# A nanobody interface with acylphosphatase

The starting design is a 119-residue nanobody, modelled against a face of acylphosphatase where a helix runs beside a strand.

Target sequence: MSDQRIHIFVTGKVQGVFFRQTLKTMAEKNNIFGWVKNLKDGRVEAVLEGNQEKISRMIEWSHGGPPNAQVEDVEIRNETFIGEFSKFDVLY

Starting nanobody: QVQLVESGGGLVQPGGSLRLSCAASGFTISSYYMYWVRQAPGKGPEWLSHMGRRGKTGKYTDSVKGRFTISRDNAKNTLYLQMNSLKPDDTAVYYCVAITVSPNARVYWGQGTQVTVSS

Folding the sequences together gives this model.
């Protein structure tokens, strides 16, 4: 259906628990493109572009994260779909 | 049986106000991430506002910040969206969404309530 772009920020015990690497795996499985990185304040930031149904799945997953993560909040910002990404990258 | 039922939608003129309600049953809303999401004709879902599980303050997307206020009444197990200064661009179906916590998040969507802002 429609392509969507979202910008999310994940708060909690989310760094050092393979959150970024697992998000990348989930994104690739769902044909989601974009990037994910750790922020200095301890959050994880990501931009996701893809099919709106698959984007919803990524939002859902982000509330739990990988087994050792403790997610406290997920902030979602809606953005205009651009189609600028051809892969999903972990940024450092 | 988990159920989310939205109400309070309708036809309103630009500049008007509406208050949406989302009555939850089968779970306690204070234990879940609670969101308002809208979908206008021909557009993808727009995630508008949410409250965290234990949070007392709402967070908002830029398009509604300052005009919409999310709140909840734990005694009535109900989530609210107060919508002020409504614009034609706010015309959409408005959904209440609940997301469980780890390890495997589950998502529950209401059936939606129509809001139409027109002269």

Numbering is sequential along each chain, not by antibody convention. In the binder's CDR1, Tyr33 and Tyr35 rest against target His63, as does Ile99 of CDR3. CDR2 meets Asp73 on the target strand, while binder Ala105 and Val107 lie against Glu60 on the helix. The framework also contributes, with Trp47 covering target Ile59 and Ile76.

All structures and binding effects here are computed and would need experimental confirmation. Each step is compared with the baseline, the best design so far.

## CDR1 and the surrounding loops

With Y35V and S102L, the binder is predicted to hold the target less firmly. Binder Tyr35 ordinarily lies against target His63 and Ile76 and hydrogen-bonds to His63 and the Val74 backbone, while binder Ser102 bonds to the backbone of target Gly64. The variant cannot be placed reliably, and this step alone cannot divide the loss between the replacements.

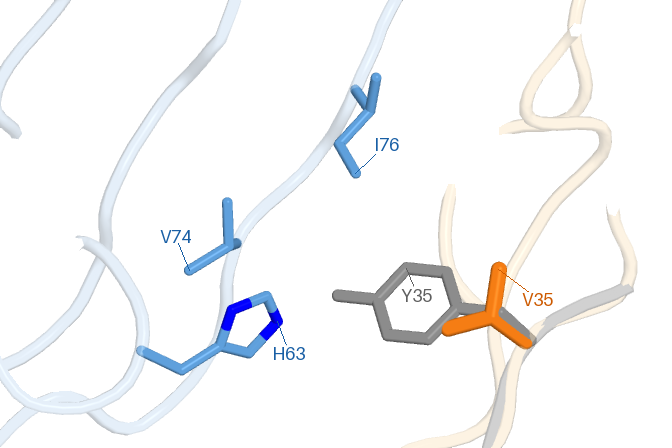
Y35V, laid onto the earlier design's pose, with the old side chain gray, the new one orange, and target His63, Val74 and Ile76 blue. These views use one predicted model apiece and draw its polar contacts as dashes; a bond that most other predictions lack is treated as absent in the text.

Our model estimates that Y35S with G52Y diminishes binding. Serine keeps a hydroxyl but lacks tyrosine's reach and ring, and a bulky side chain replaces binder Gly52, which only grazes target Asp73. Either could disturb the fit, though the pose is too uncertain to show how.

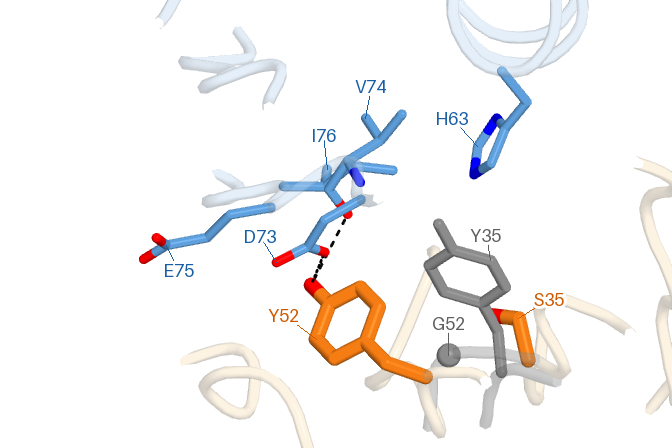
Y35S and G52Y beside target His63, Asp73, Val74, Glu75 and Ile76.

The prediction for T57E is affinity-neutral. Neither threonine nor glutamate at this CDR2 position keeps a lasting contact with the target, which probably explains why the added charge is tolerated.

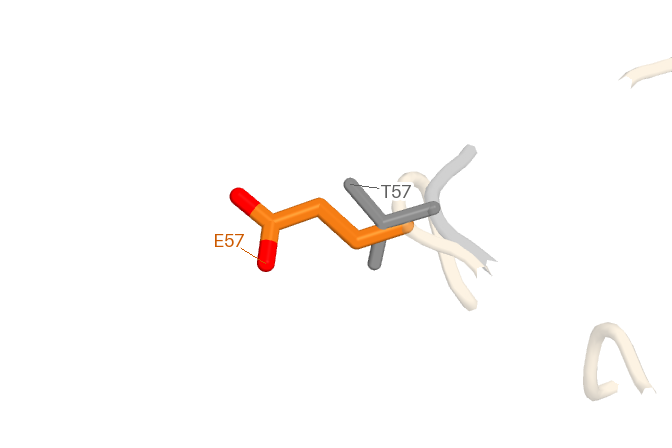
T57E, with no target residue near enough to be drawn.

Within CDR3, I99D with S102A is expected to strongly disfavor binding. The pair puts a charge where binder Ile99 meets target His63 and removes the hydroxyl from a serine that bonds to target Gly64. Burying aspartate near the target's acidic Glu60 may be costly, but there is no dependable pose and neither replacement is isolated.

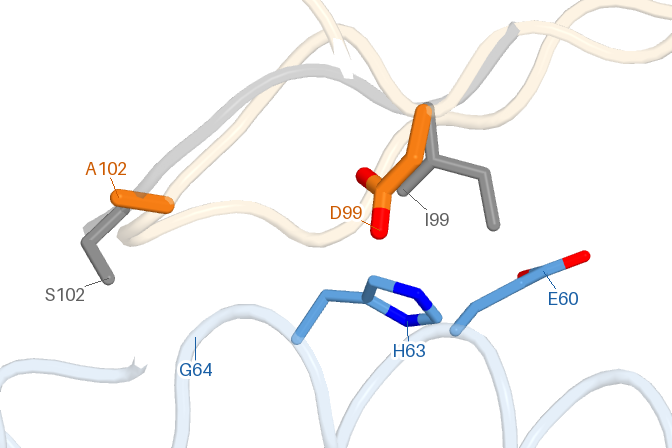
I99D and S102A, laid onto the earlier design's pose, with target Glu60, His63 and Gly64.

With Y35V alone, the modelled binder holds the target less firmly, and again its placement is uncertain. Losing this tyrosine is therefore enough to do harm. Valine, like serine, is presumably too short to bridge the target's helix and strand.

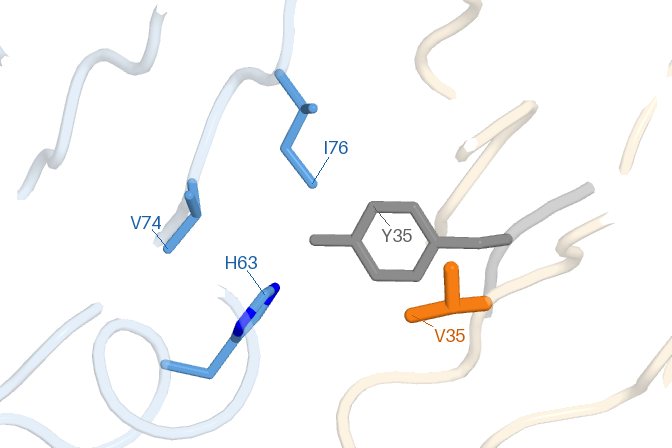
Y35V beside target His63, Val74 and Ile76.

## CDR2 and the tip of CDR3

Our model estimates that R53S leaves binding about the same. Neither arginine nor serine engages the target steadily here, so there appears to be little to lose.

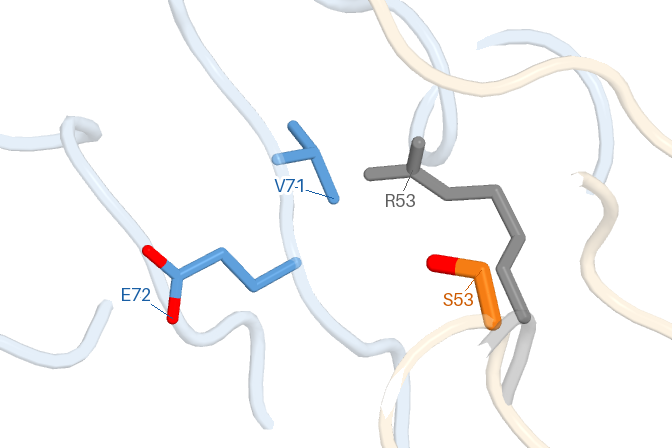
R53S near target Val71 and Glu72.

K59M is likewise computed to be affinity-neutral. The binder gives up a salt bridge to target Asp73, and methionine settles against target Glu75 instead. The new contact may compensate, or the bridge may be worth little in competition with water.

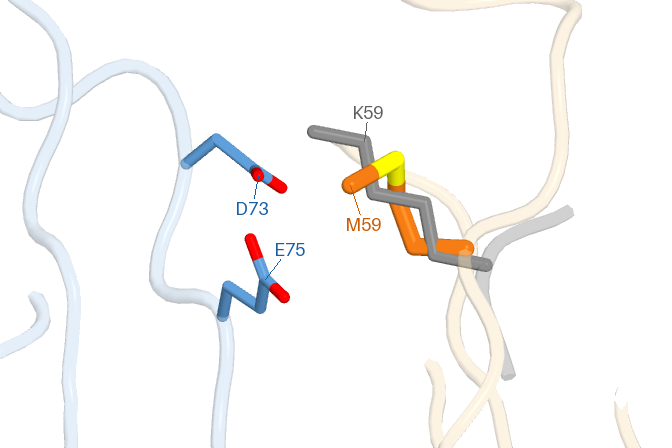
K59M with target Asp73 and Glu75.

P103N, within CDR3, has a neutral influence on predicted binding. Proline makes no persistent contact, whereas asparagine brushes target Trp61 and the stretch from Gly64 to Pro67, apparently too lightly to matter. The starting design remains the baseline.

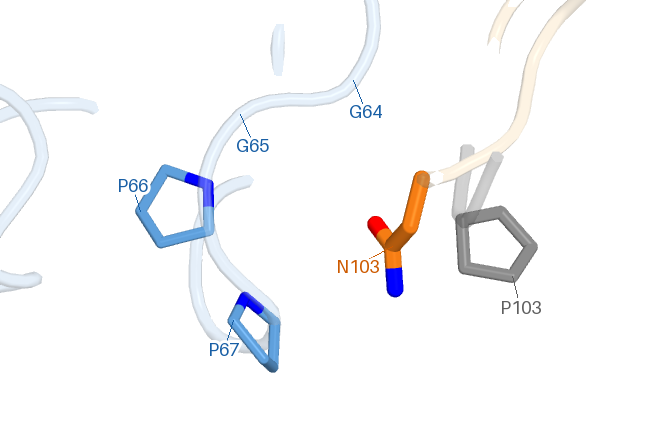
P103N near target Gly64, Gly65, Pro66 and Pro67.

## Between the target's helix and strand

With Y33F and R106T, the binder is predicted to hold the target more firmly, and both replacements enter the baseline. Binder residue 33 loses its hydrogen bond to the backbone of target Val71, but its ring stays against His63 and now also meets Val71 and Glu72. Binder residue 106 has no stable contact before or after. The contacts point to position 33, where a hydroxyl may not repay the cost of burial, although an indirect effect of R106T remains possible.

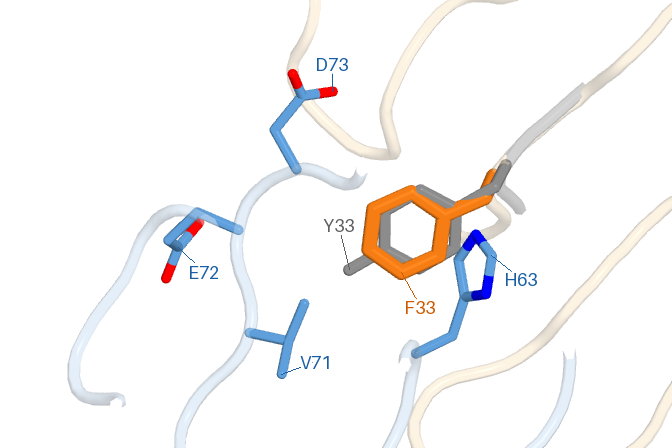
Y33F among target His63, Val71, Glu72 and Asp73.

Our model estimates that G52S with A105V boosts binding, and both are carried forward. Their contacts are faint: binder Ser52 skims target Glu72 as well as Asp73, and binder Val105 skims target Glu60, Trp61 and Gly64, where alanine reaches Glu60, His63 and Gly64.

Elsewhere, binder Arg53 gains a hydrogen bond to the target's Val71 backbone, and binder His50 loses its bond to the Val74 backbone. Binder Lys59 leaves target Asp73 for Glu75, close to the like-charged Arg77. These mixed shifts do not clearly explain the gain.

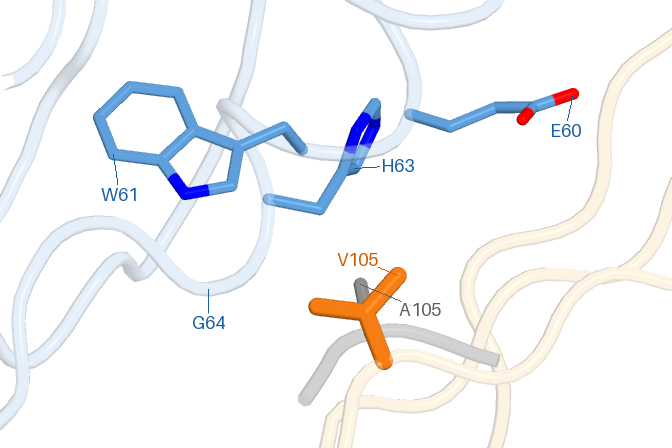
A105V near target Glu60, Trp61, His63 and Gly64.

The prediction for R54K with I99Q is strongly affinity-reducing, so the baseline stands. Lysine loses arginine's glancing contact with target Glu72, while glutamine lies against target Glu60 and His63 just as isoleucine does. Binder Val101 also parts from target Gly64, and binder Trp109 loses a hydrogen bond to target Glu60. As with I99D, a polar group may be ill suited to position 99, but the accompanying replacement could share responsibility.

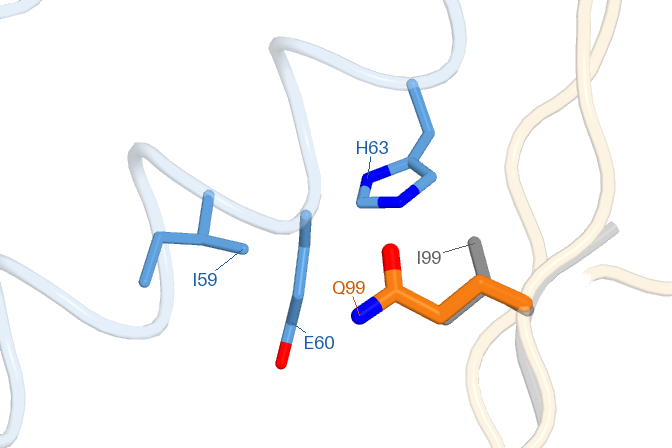
I99Q beside target Ile59, Glu60 and His63.

F33I, within CDR1, is predicted to favor binding and joins the baseline. Isoleucine rests on target Asp73, whereas the ring lies against His63 and Glu72. CDR3 adjusts too: Val101 moves from target Gly64 to Val71, and binder Ser102 gains hydrogen bonds to the backbones of target His63 and Ala69. Binder Arg53 loses its bond to target Val71, and binder Ile99 its contact with target Glu60. A smaller nonpolar residue plausibly lets CDR3 seat better.

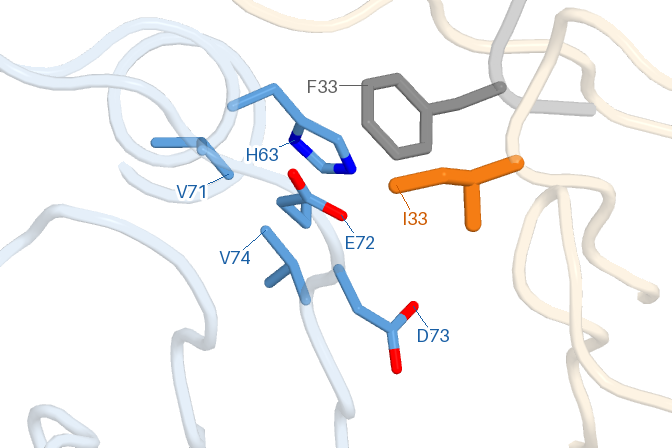
F33I with target His63 and Val71 through Val74.

With R54G and T100D, the binder is expected to hold the target far less firmly, and neither is kept. Light contacts of binder Arg54 with target Glu72 and binder Thr100 with target His63 disappear. Binder Ile33, His50 and Val101 lose their packing against target Asp73, Glu75 and Val71, respectively, although binder Trp47 gains target Ser56. Making the binder more negative opposite an acidic surface may be responsible, as may a loop loosened by glycine.

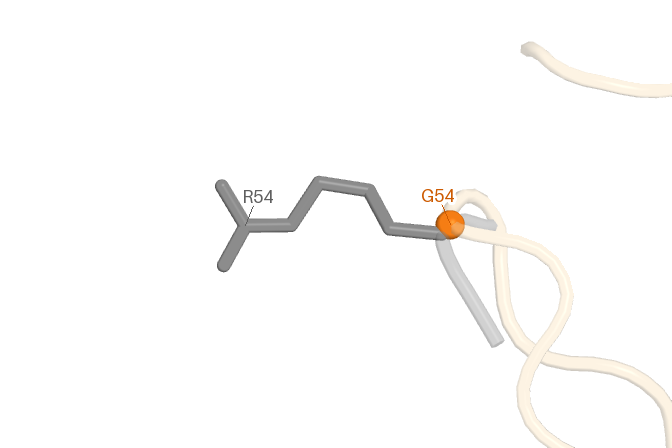
R54G, with the old binder laid onto the new pose and no target residue close enough to be drawn.

## CDR3 along the target helix

Our model estimates that S102R does not appreciably change binding, and serine stays. Serine bonds to the backbones of target His63, Ala69 and Val71. Arginine instead bonds to those of Gly64, Gly65 and Pro66 and leans on Pro67, in what seems an even exchange.

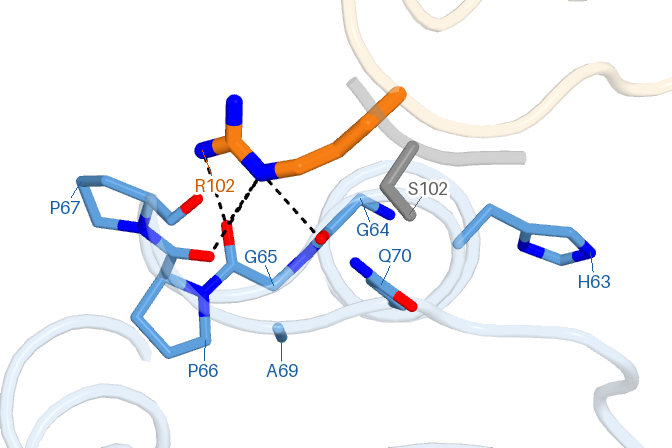
S102R beside target His63 through Pro67, Ala69 and Gln70.

S52G with S102G is computed to be affinity-neutral, leaving the baseline unchanged. Binder residue 52 still grazes target Asp73. Binder Gly102 loses the bonds to target Ala69 and Val71 but keeps the backbone-to-backbone bond with His63, which needs no side chain. Both serines appear dispensable, suggesting, without proving, that A105V supplies the earlier gain made alongside G52S.

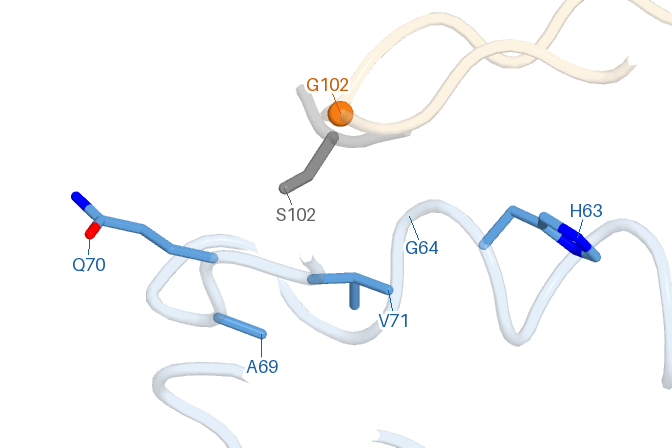
S102G near target His63, Gly64, Ala69, Gln70 and Val71.

V107M, within CDR3, favors binding in the model and is retained. Valine contacts target Glu60, while methionine also reaches Ile59 and forms a hydrogen bond to Glu60 through its own backbone. Binder Val105 now sits against that glutamate as well. The longer, flexible side chain probably covers nonpolar helix surface beyond valine's reach.

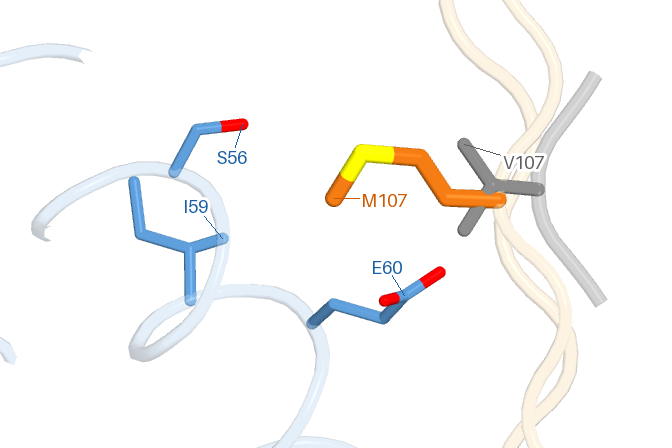
V107M with target Ser56, Ile59 and Glu60.

## The interface as a whole

The best design carries Y33I, G52S, A105V, R106T and V107M. It is predicted to bind far better than the starting nanobody, with a confidently modelled interface.

Final sequence: QVQLVESGGGLVQPGGSLRLSCAASGFTISSYIMYWVRQAPGKGPEWLSHMSRRGKTGKYTDSVKGRFTISRDNAKNTLYLQMNSLKPDDTAVYYCVAITVSPNVTMYWGQGTQVTVSS

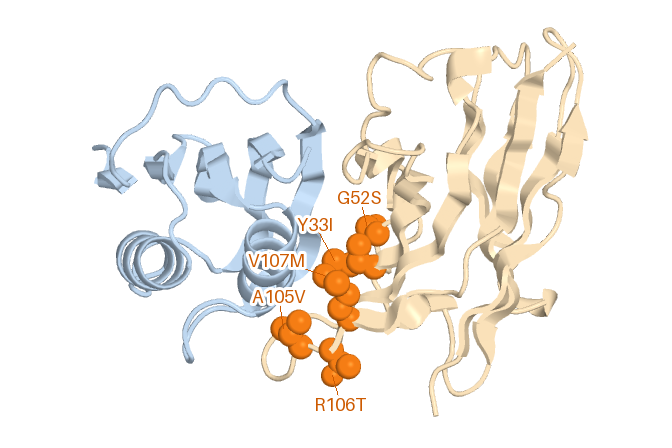
The final complex, with the target pale blue, the binder pale orange, and side chains that differ from the start as orange spheres.

The predictions favor a binder that covers the target helix at Ile59, Glu60 and His63 with largely nonpolar side chains while hydrogen-bonding to the adjacent strand. Binder Tyr35 is the clearest anchor, its ring and hydroxyl spanning both elements. At binder position 33, isoleucine is preferred to an aromatic ring, and at 107, methionine to valine. Binder Ile99 and Val105 also appear favored, though only from paired replacements. Binder Trp47, His50 and Val101 contribute modelled contacts, but no alternatives are tested there.

Binder positions 53, 57, 59, 102 and 103 each tolerate a single replacement without predicted gain, although Arg53 is tested before it forms its final salt bridge with target Glu72. The predictions argue against shortening binder Tyr35. With less certainty about the individual causes, they also argue against placing a polar residue at binder position 99, replacing Arg54, or adding negative charge at 99 or 100, opposite this acidic face of the target.